Engineer: The target is a cytochrome c oxidase subunit: METQAQIELRKKVWAPPFDARFPNQNQTRNCWQNYVDYYRCQKLKGEDYAPCEYFKKVFTQLCPGFWVEQWDDQRANGAFAGKI

The starting nanobody, numbered sequentially like the target, is: DVQLVESGGGLVQAGGSLGLSCAASGTTSGYIAMGWYRQAPGKQREMVATSYSDVGPDYADSAKGRFTISRDNAKNTVYLQMNSLKPEDTAVYYCNYARFDDDYDIVDYWGQGTQVTVSS

Folding the sequences together gives this model.
């Protein structure tokens, strides 16, 4: 469980975009991986496949909203770096 | 490499209750979700309730307030408690198990189905 000090640090620091070259940042990697897995699951299994929603529930809890907005824009424009 | 054993189906009068269970055995790593789907004659299979690893469940609108999904992690078993049953709940109910395989592909397994019949 996160300590109070860790919570306060996360609130103070705007996190830069995820850099896949440094995957050992557990929160950033976990956020990124669930975002990618959601869309990969939908591509493989269809948009109505309920187990895919697991990944969306997780990344919605973990990812800053502006990261998700940026990645959504990148996917719409063909500029998204993740393998989907 | 996952086996699903469903039980608990049957005939019940409208307004009654019925509990379903689905036990999974075999490979348990990479677990994502277990859930219940149903298919009535002449209709497409539809999700009823889904239990996820580490996050809260989802319910179809037709099930909200009447059905409750729960999971016993130690037994790798999911339960569906169905209350206030209606004739339109009559269907074959299928258990689904979804996991990552060793290549991080998403695979799913289905039970054989159990008949639930609600008489008016």
């Amino acid at each position: 469980m996160e300590t109070q000090a860790q919570i306060e640090l996360r609130k103070k620091v705007w996190a830069p975009p995820f850099d896949a070259r440094f995957p050992n940042q557990n929160q950033t990697r976990n956020c990124w991986q669930n975002y990618v897995d959601y869309y990969r699951c939908q591509k493989l299994k269809g948009e109505d496949y309920a187990p895919c929603e697991y990944f969306k529930k997780v990344f919605t809890q973990l990812c800053p909203g502006f990261w998700v907005e940026q990645w959504d824009d990148q996917r719409a424009n063909g500029a998204f770096a993740g393998k989907i | 490499d996952v086996q699903l054993v469903e039980s608990g189906g049957g005939l019940v009068q409208a307004g009654g209750s019925l509990g379903l269970s689905c036990a999974a055995s075999g490979t348990t790593s990479g677990y994502i979700a277990m859930g219940w789907y149903r298919q009535a004659p002449g209709k497409q299979r539809e999700m009823v309730a889904t239990s996820y690893s580490d996050v809260g469940p989802d319910y179809a609108d037709s099930a909200k307030g009447r059905f409750t999904i729960s999971r016993d992690n130690a037994k790798n078993t999911v339960y569906l408690q169905m209350n206030s049953l209606k004739p339109e709940d009559t269907a074959v109910y299928y258990c689904n198990y979804a996991r990552f395989d060793d290549d991080y592909d998403i695979v799913d397994y289905w039970g054989q189905g159990t008949q639930v019949t609600v008489s008016s």

Analyst: All structures and binding changes here are computed predictions, not lab measurements.

Engineer: The first trial is I106L. The binder's Ile106, in CDR3, rests against target Cys41 and Phe55. Which direction would binding move?

Analyst: Downward, the prediction says. Leucine keeps Cys41 but loses Phe55, and binder Tyr104 loses its backbone hydrogen bond to target Arg40. Ile106's branching near the backbone may suit this surface.

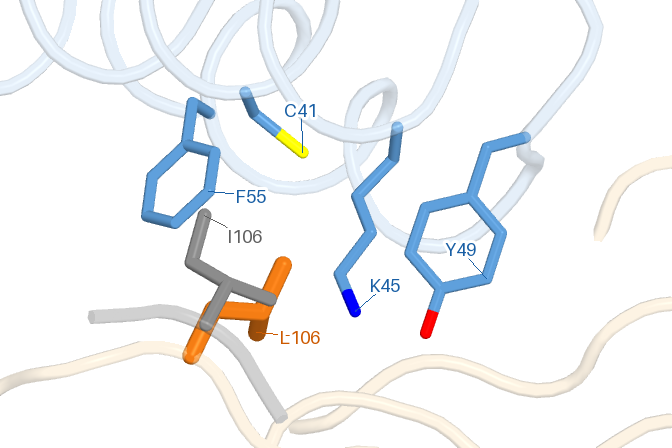
I106L near target Cys41 and Phe55, with the old side chain gray, the new one orange and target residues blue. Each close-up shows one of several predicted models, with close polar atoms joined by dashes; the discussion ignores those that don't recur across predictions.

Engineer: Is binding preserved, improved or reduced if that isoleucine gets the I106V mutation instead?

Analyst: Preserved, as modelled. Valine branches like isoleucine and still reaches target Cys41 and Phe55, which may explain it. Without a gain, the starting design remains the current lead.

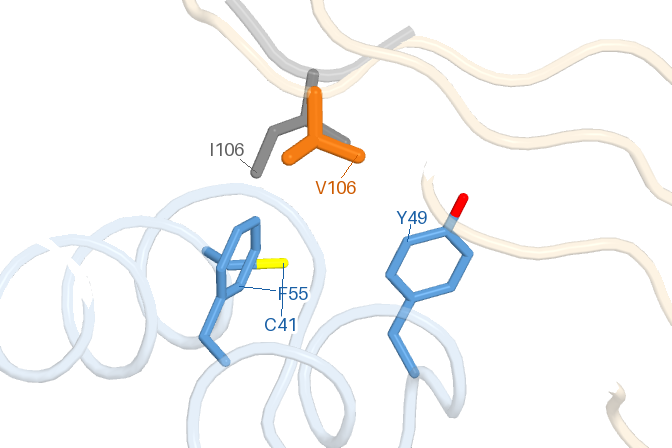
I106V near target Cys41, Tyr49 and Phe55.

Engineer: Binder Asp105, in CDR3, only grazes target Arg40. How would D105F change the interaction?

Analyst: It is predicted to weaken it. Phenylalanine finds no steady partner, and binder Tyr104's backbone bond to Arg40 disappears. An acid probably suits that positive neighbour better.

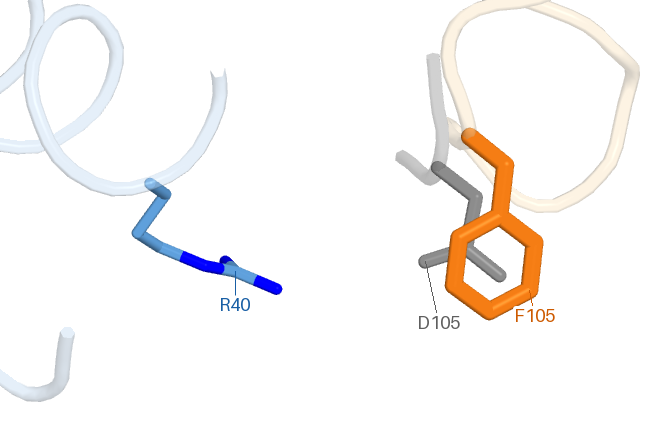
D105F near target Arg40.

Engineer: Binder Val55, in CDR2, lies against target Tyr54 and Lys57. Is V55T predicted to bind less well than the current lead?

Analyst: Yes, weaker binding is predicted. Threonine only brushes target Lys57 and Gln61, and the binder shifts, losing contact with target Pro51. Trading a methyl for a hydroxyl plausibly spoils the packing on Tyr54.

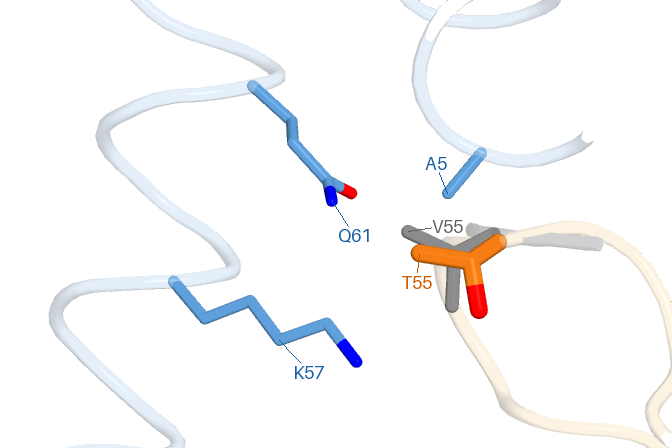
V55T near target Lys57 and Gln61.

Engineer: Next is Y52A+V55I+Y104L+D108N. Binder Tyr52, in CDR2, hydrogen-bonds to target Ala50's backbone and contacts Glu53, Tyr54 and Lys57. Binder Asp108, in CDR3, forms a salt bridge with target Lys45 and touches Tyr49. Val55 and Tyr104 sit as described. Does this variant at least match the current lead?

Analyst: No, predicted binding falls far short, with no reliable pose. Removing aromatic rings and a charge could all hurt, but no one mutation can be blamed.

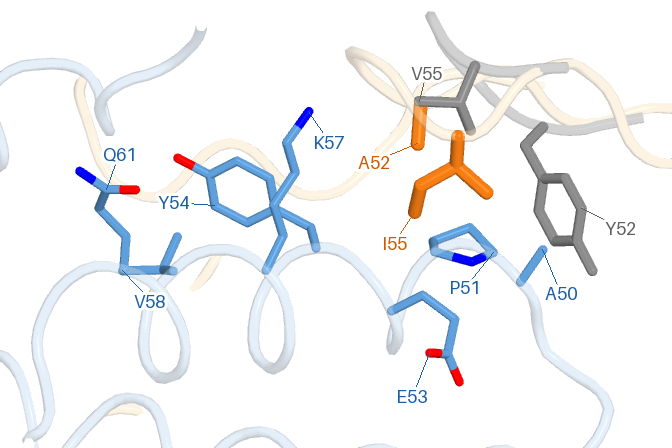
V55I and Y52A near target Ala50, Glu53, Tyr54 and Lys57.

Engineer: Is binding lower or higher after D108Y alone, replacing the partner of target Lys45?

Analyst: Much lower in the prediction, and the binder cannot be placed confidently. Tyrosine is bulky and uncharged, so the salt bridge probably matters, though crowding could contribute.

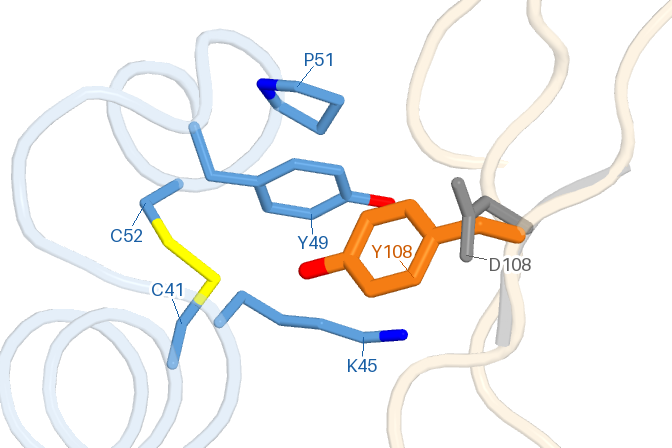
D108Y near target Lys45 and Tyr49, overlaid on the earlier pose.

Engineer: Suppose the current lead acquires T50N+Y52K+D54N+F100L. Besides Tyr52, this replaces binder Thr50 and Asp54, which skim target Ala50 and Tyr54 respectively, and CDR3's Phe100, which leans on target Phe55. Where does binding go?

Analyst: Sharply downward, most likely, with no trustworthy pose. Lysine near target Lys57 could be repelled, and leucine lacks Phe100's ring, but these effects cannot be separated.

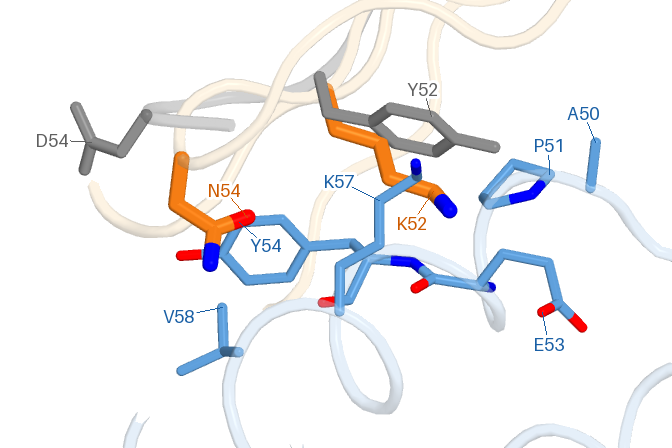
Y52K and D54N near target Ala50, Tyr54 and Lys57, overlaid on the earlier pose.

Engineer: In the binder, Gly30 has no steady contact, Ser53 touches target Tyr54, and Val55 and Ile106 hold their original contacts. Does G30N+S53P+V55D+I106L preserve, improve or reduce binding?

Analyst: It is predicted to preserve it, so the current lead stays. In a shifted pose, binder Asp55 pairs with target Lys57 and Leu106 meets target Pro51 and Phe55, while Asn30 and Pro53 lack steady partners. The new salt bridge may offset losses such as binder Tyr52's hydrogen bond.

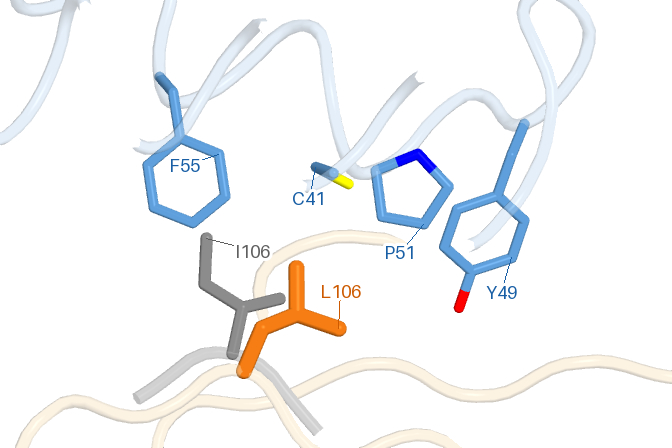
I106L near target Cys41, Pro51 and Phe55.

Engineer: How would Y52F+S53T+V55L+I106L change the interaction? The first three sites surround target Tyr54, and the fourth faces Cys41 and Phe55.

Analyst: It would be expected to weaken it, and the pose is uncertain. Each swap is conservative, but I106L already fared worse alone, and Phe52 lacks tyrosine's hydrogen-bonding hydroxyl. Either might contribute.

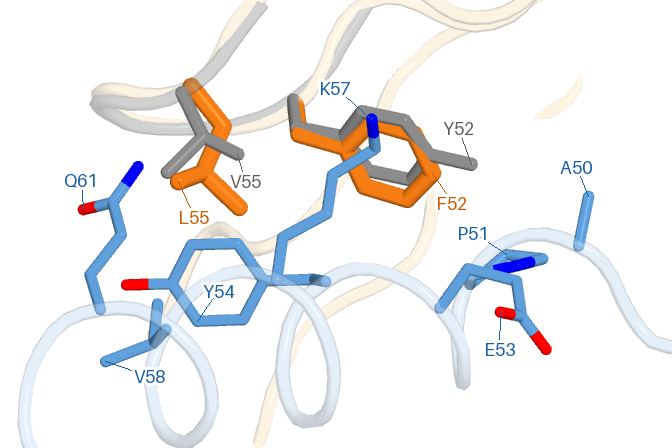
Y52F and V55L near target Ala50, Tyr54 and Lys57, overlaid on the earlier pose.

Engineer: Is weaker binding predicted for S53P alone, where the binder's serine touches target Tyr54?

Analyst: No, better binding is predicted, and this becomes the current lead. Proline keeps the Tyr54 contact. Binder Tyr104 gains a hydrogen bond to target Gln33, Ile32 reaches target Pro51, and Ile106 trades target Phe55 for Tyr49. Proline restricts the backbone, so it may hold CDR2 in a helpful shape.

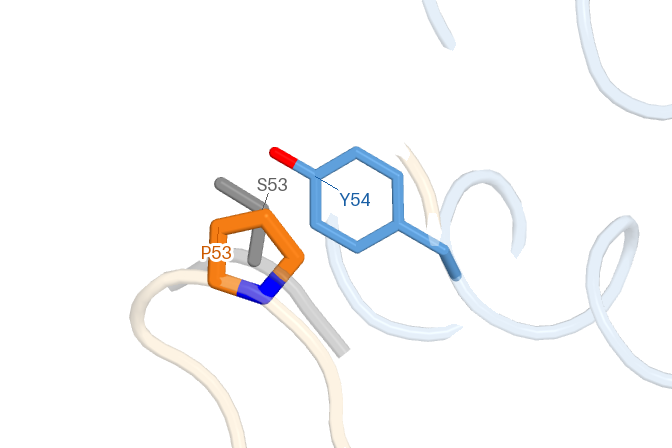
S53P near target Tyr54.

Engineer: Now Y31F+Y52G+D54G+V55L. Binder Tyr31 and Asp54 have no steady contacts. Tyr52 and Val55 lie against target Tyr54 and Lys57, with Tyr52 still bonded to Ala50's backbone. Is this at least as good as the current lead?

Analyst: Yes, its predicted binding surpasses it, and all four mutations carry forward. The pose shifts: binder Gly54 makes a backbone hydrogen bond with target Lys57, Leu55 covers target Glu53 and Tyr54, and Phe100 gains target Asp37 and Arg40. Phe31 and Gly52 have no steady partners, and binder Asp58 loses its salt bridge to Lys57. The glycines may let CDR2 settle differently. Credit belongs to the set, but Tyr52 is evidently replaceable.

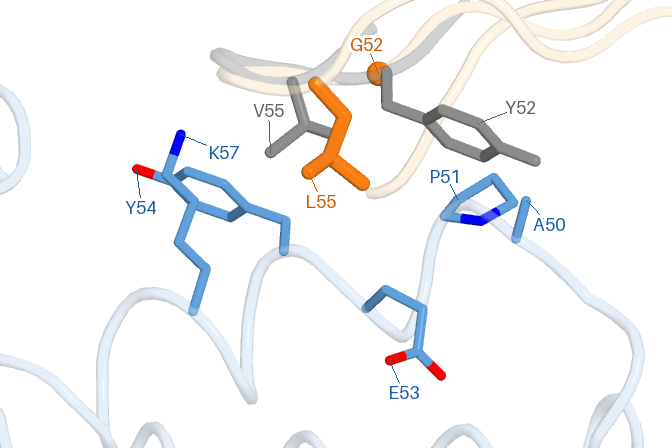
V55L and Y52G near target Glu53, Tyr54 and Lys57.

Engineer: Binder Ile106 now nestles against target Cys41, Leu44 and Lys45. Is binding lower or higher after I106V here?

Analyst: Lower, by prediction. Valine keeps Leu44 and Lys45 but loses Cys41. This mutation was neutral earlier, so the new pose seems to need isoleucine's extra reach.

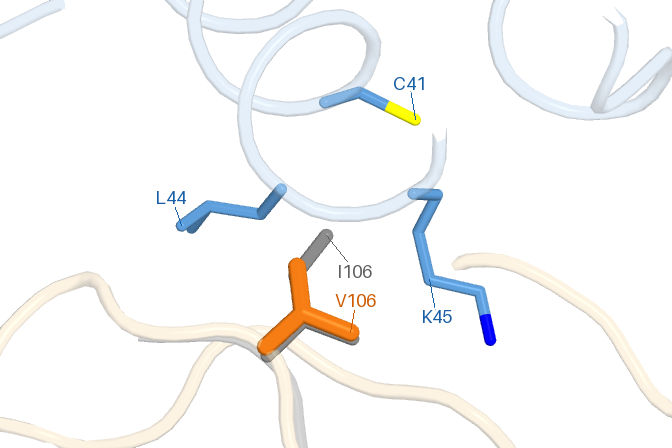
I106V near target Cys41, Leu44 and Lys45.

Engineer: Binder Ile32, in CDR1, only lightly touches target Tyr49, Pro51 and Phe55. Which way would I32D move binding?

Analyst: Far downward, most likely. Aspartate makes no steady contact. Binder Phe31 moves onto target Pro51, Tyr54 and Phe55, while Tyr104 loses its hold on target Val36 and Asp37. A charge beside this hydrophobic patch may rearrange the loops.

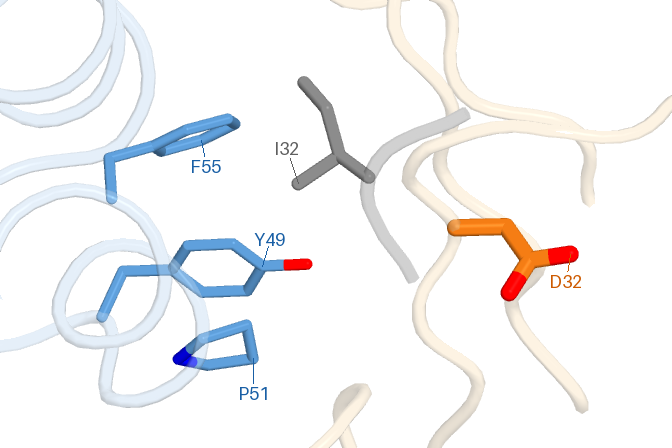
I32D near target Tyr49, Pro51 and Phe55.

Engineer: Binder Phe100 spans target Asp37, Arg40 and Phe55. Is binding preserved, improved or reduced following F100D?

Analyst: Greatly reduced in the prediction, with no dependable pose. Although Arg40 offers a positive charge, aspartate probably cannot replace the ring's packing and may repel Asp37.

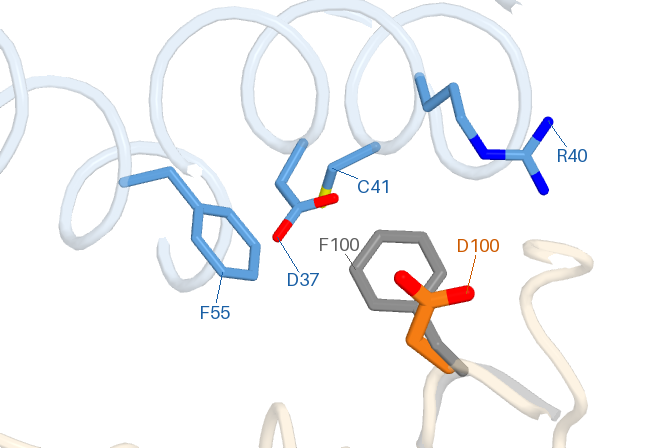
F100D near target Asp37, Arg40 and Phe55.

Engineer: Binder Thr50, in CDR2, now just brushes target Pro51. What would T50I do to the interaction?

Analyst: It likely wouldn't change predicted binding, so it is not kept. Isoleucine settles against target Tyr49 and Pro51, and the contacts don't explain why that brings no gain.

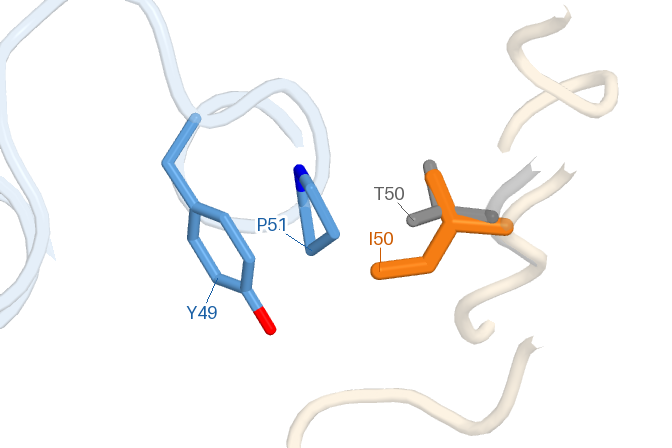
T50I near target Tyr49 and Pro51.

Engineer: Is weaker binding expected with I106E, replacing the isoleucine beside target Cys41, Leu44 and Lys45?

Analyst: Yes, far weaker binding is predicted, and no convincing pose emerges. Despite nearby Lys45, the site seems to need hydrophobic packing, and burying a charge is costly.

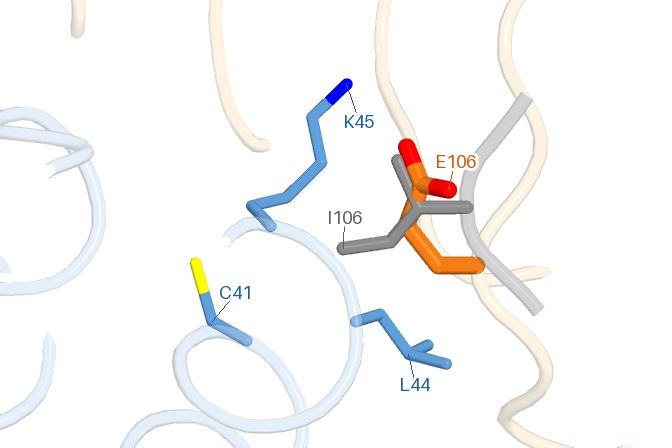
I106E near target Cys41, Leu44 and Lys45.

Engineer: Consider I32V+P53S+D103G+Y104L. Binder Ile32 skims the hydrophobic patch, Pro53 touches target Tyr54, and Asp103's backbone bonds to target Lys83. Binder Tyr104 hydrogen-bonds to target Gln33, Asp37 and Arg40 and lies against Val36 and Lys83. Does this variant hold up against the current lead?

Analyst: No, its predicted binding falls well short. Binder Leu104 retains only the backbone bond to Arg40, Ser53 still touches Tyr54, and Val32 and Gly103 have no steady contacts. Losing tyrosine's ring and hydroxyl is a plausible cause, though this trial also undoes the helpful proline and isolates nothing.

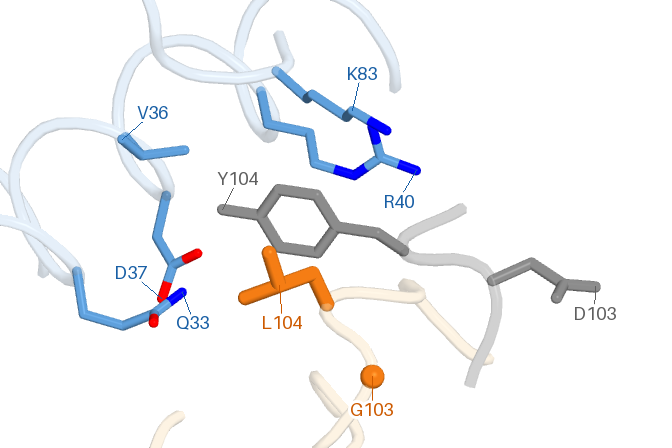
Y104L and D103G near target Gln33, Asp37, Arg40 and Lys83.

Engineer: Which design is best overall?

Analyst: The one carrying Y31F+Y52G+S53P+D54G+V55L. It is predicted to bind far better than the start, with moderate confidence in its interface: DVQLVESGGGLVQAGGSLGLSCAASGTTSGFIAMGWYRQAPGKQREMVATSGPGLGPDYADSAKGRFTISRDNAKNTVYLQMNSLKPEDTAVYYCNYARFDDDYDIVDYWGQGTQVTVSS

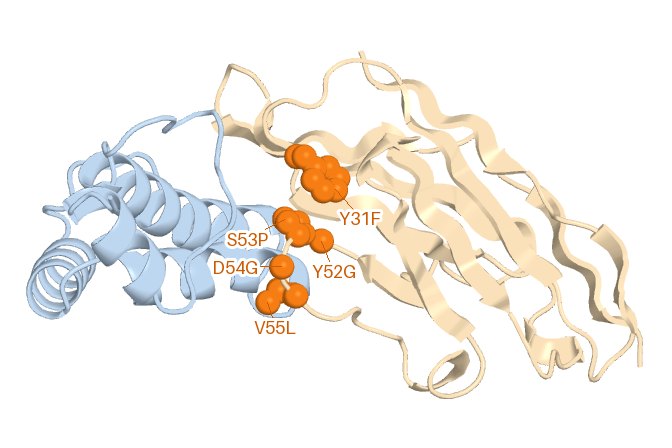
The final complex, with the target pale blue, the binder pale orange and side chains differing from the start as orange spheres.

Engineer: What does this target want from a binder?

Analyst: The predictions favor a CDR3 that combines packing with matched charges along the target's helices. That means aromatic Phe100 against target Asp37, Arg40 and Phe55, and hydrophobic Ile106 against target Cys41, Leu44 and Lys45. Binder Tyr104 offers a ring and hydrogen bonds around target Gln33 and Asp37, though it was never changed alone. Acids at binder positions 105 and 108 pair with target Arg40 and Lys45.

In CDR2, they favor Pro53 against target Tyr54 and, as a group, Gly52, Gly54 and Leu55. They disfavor acids at binder positions 32, 100 and 106, aromatics replacing Asp105 or Asp108, and shortening Ile106 in the final pose.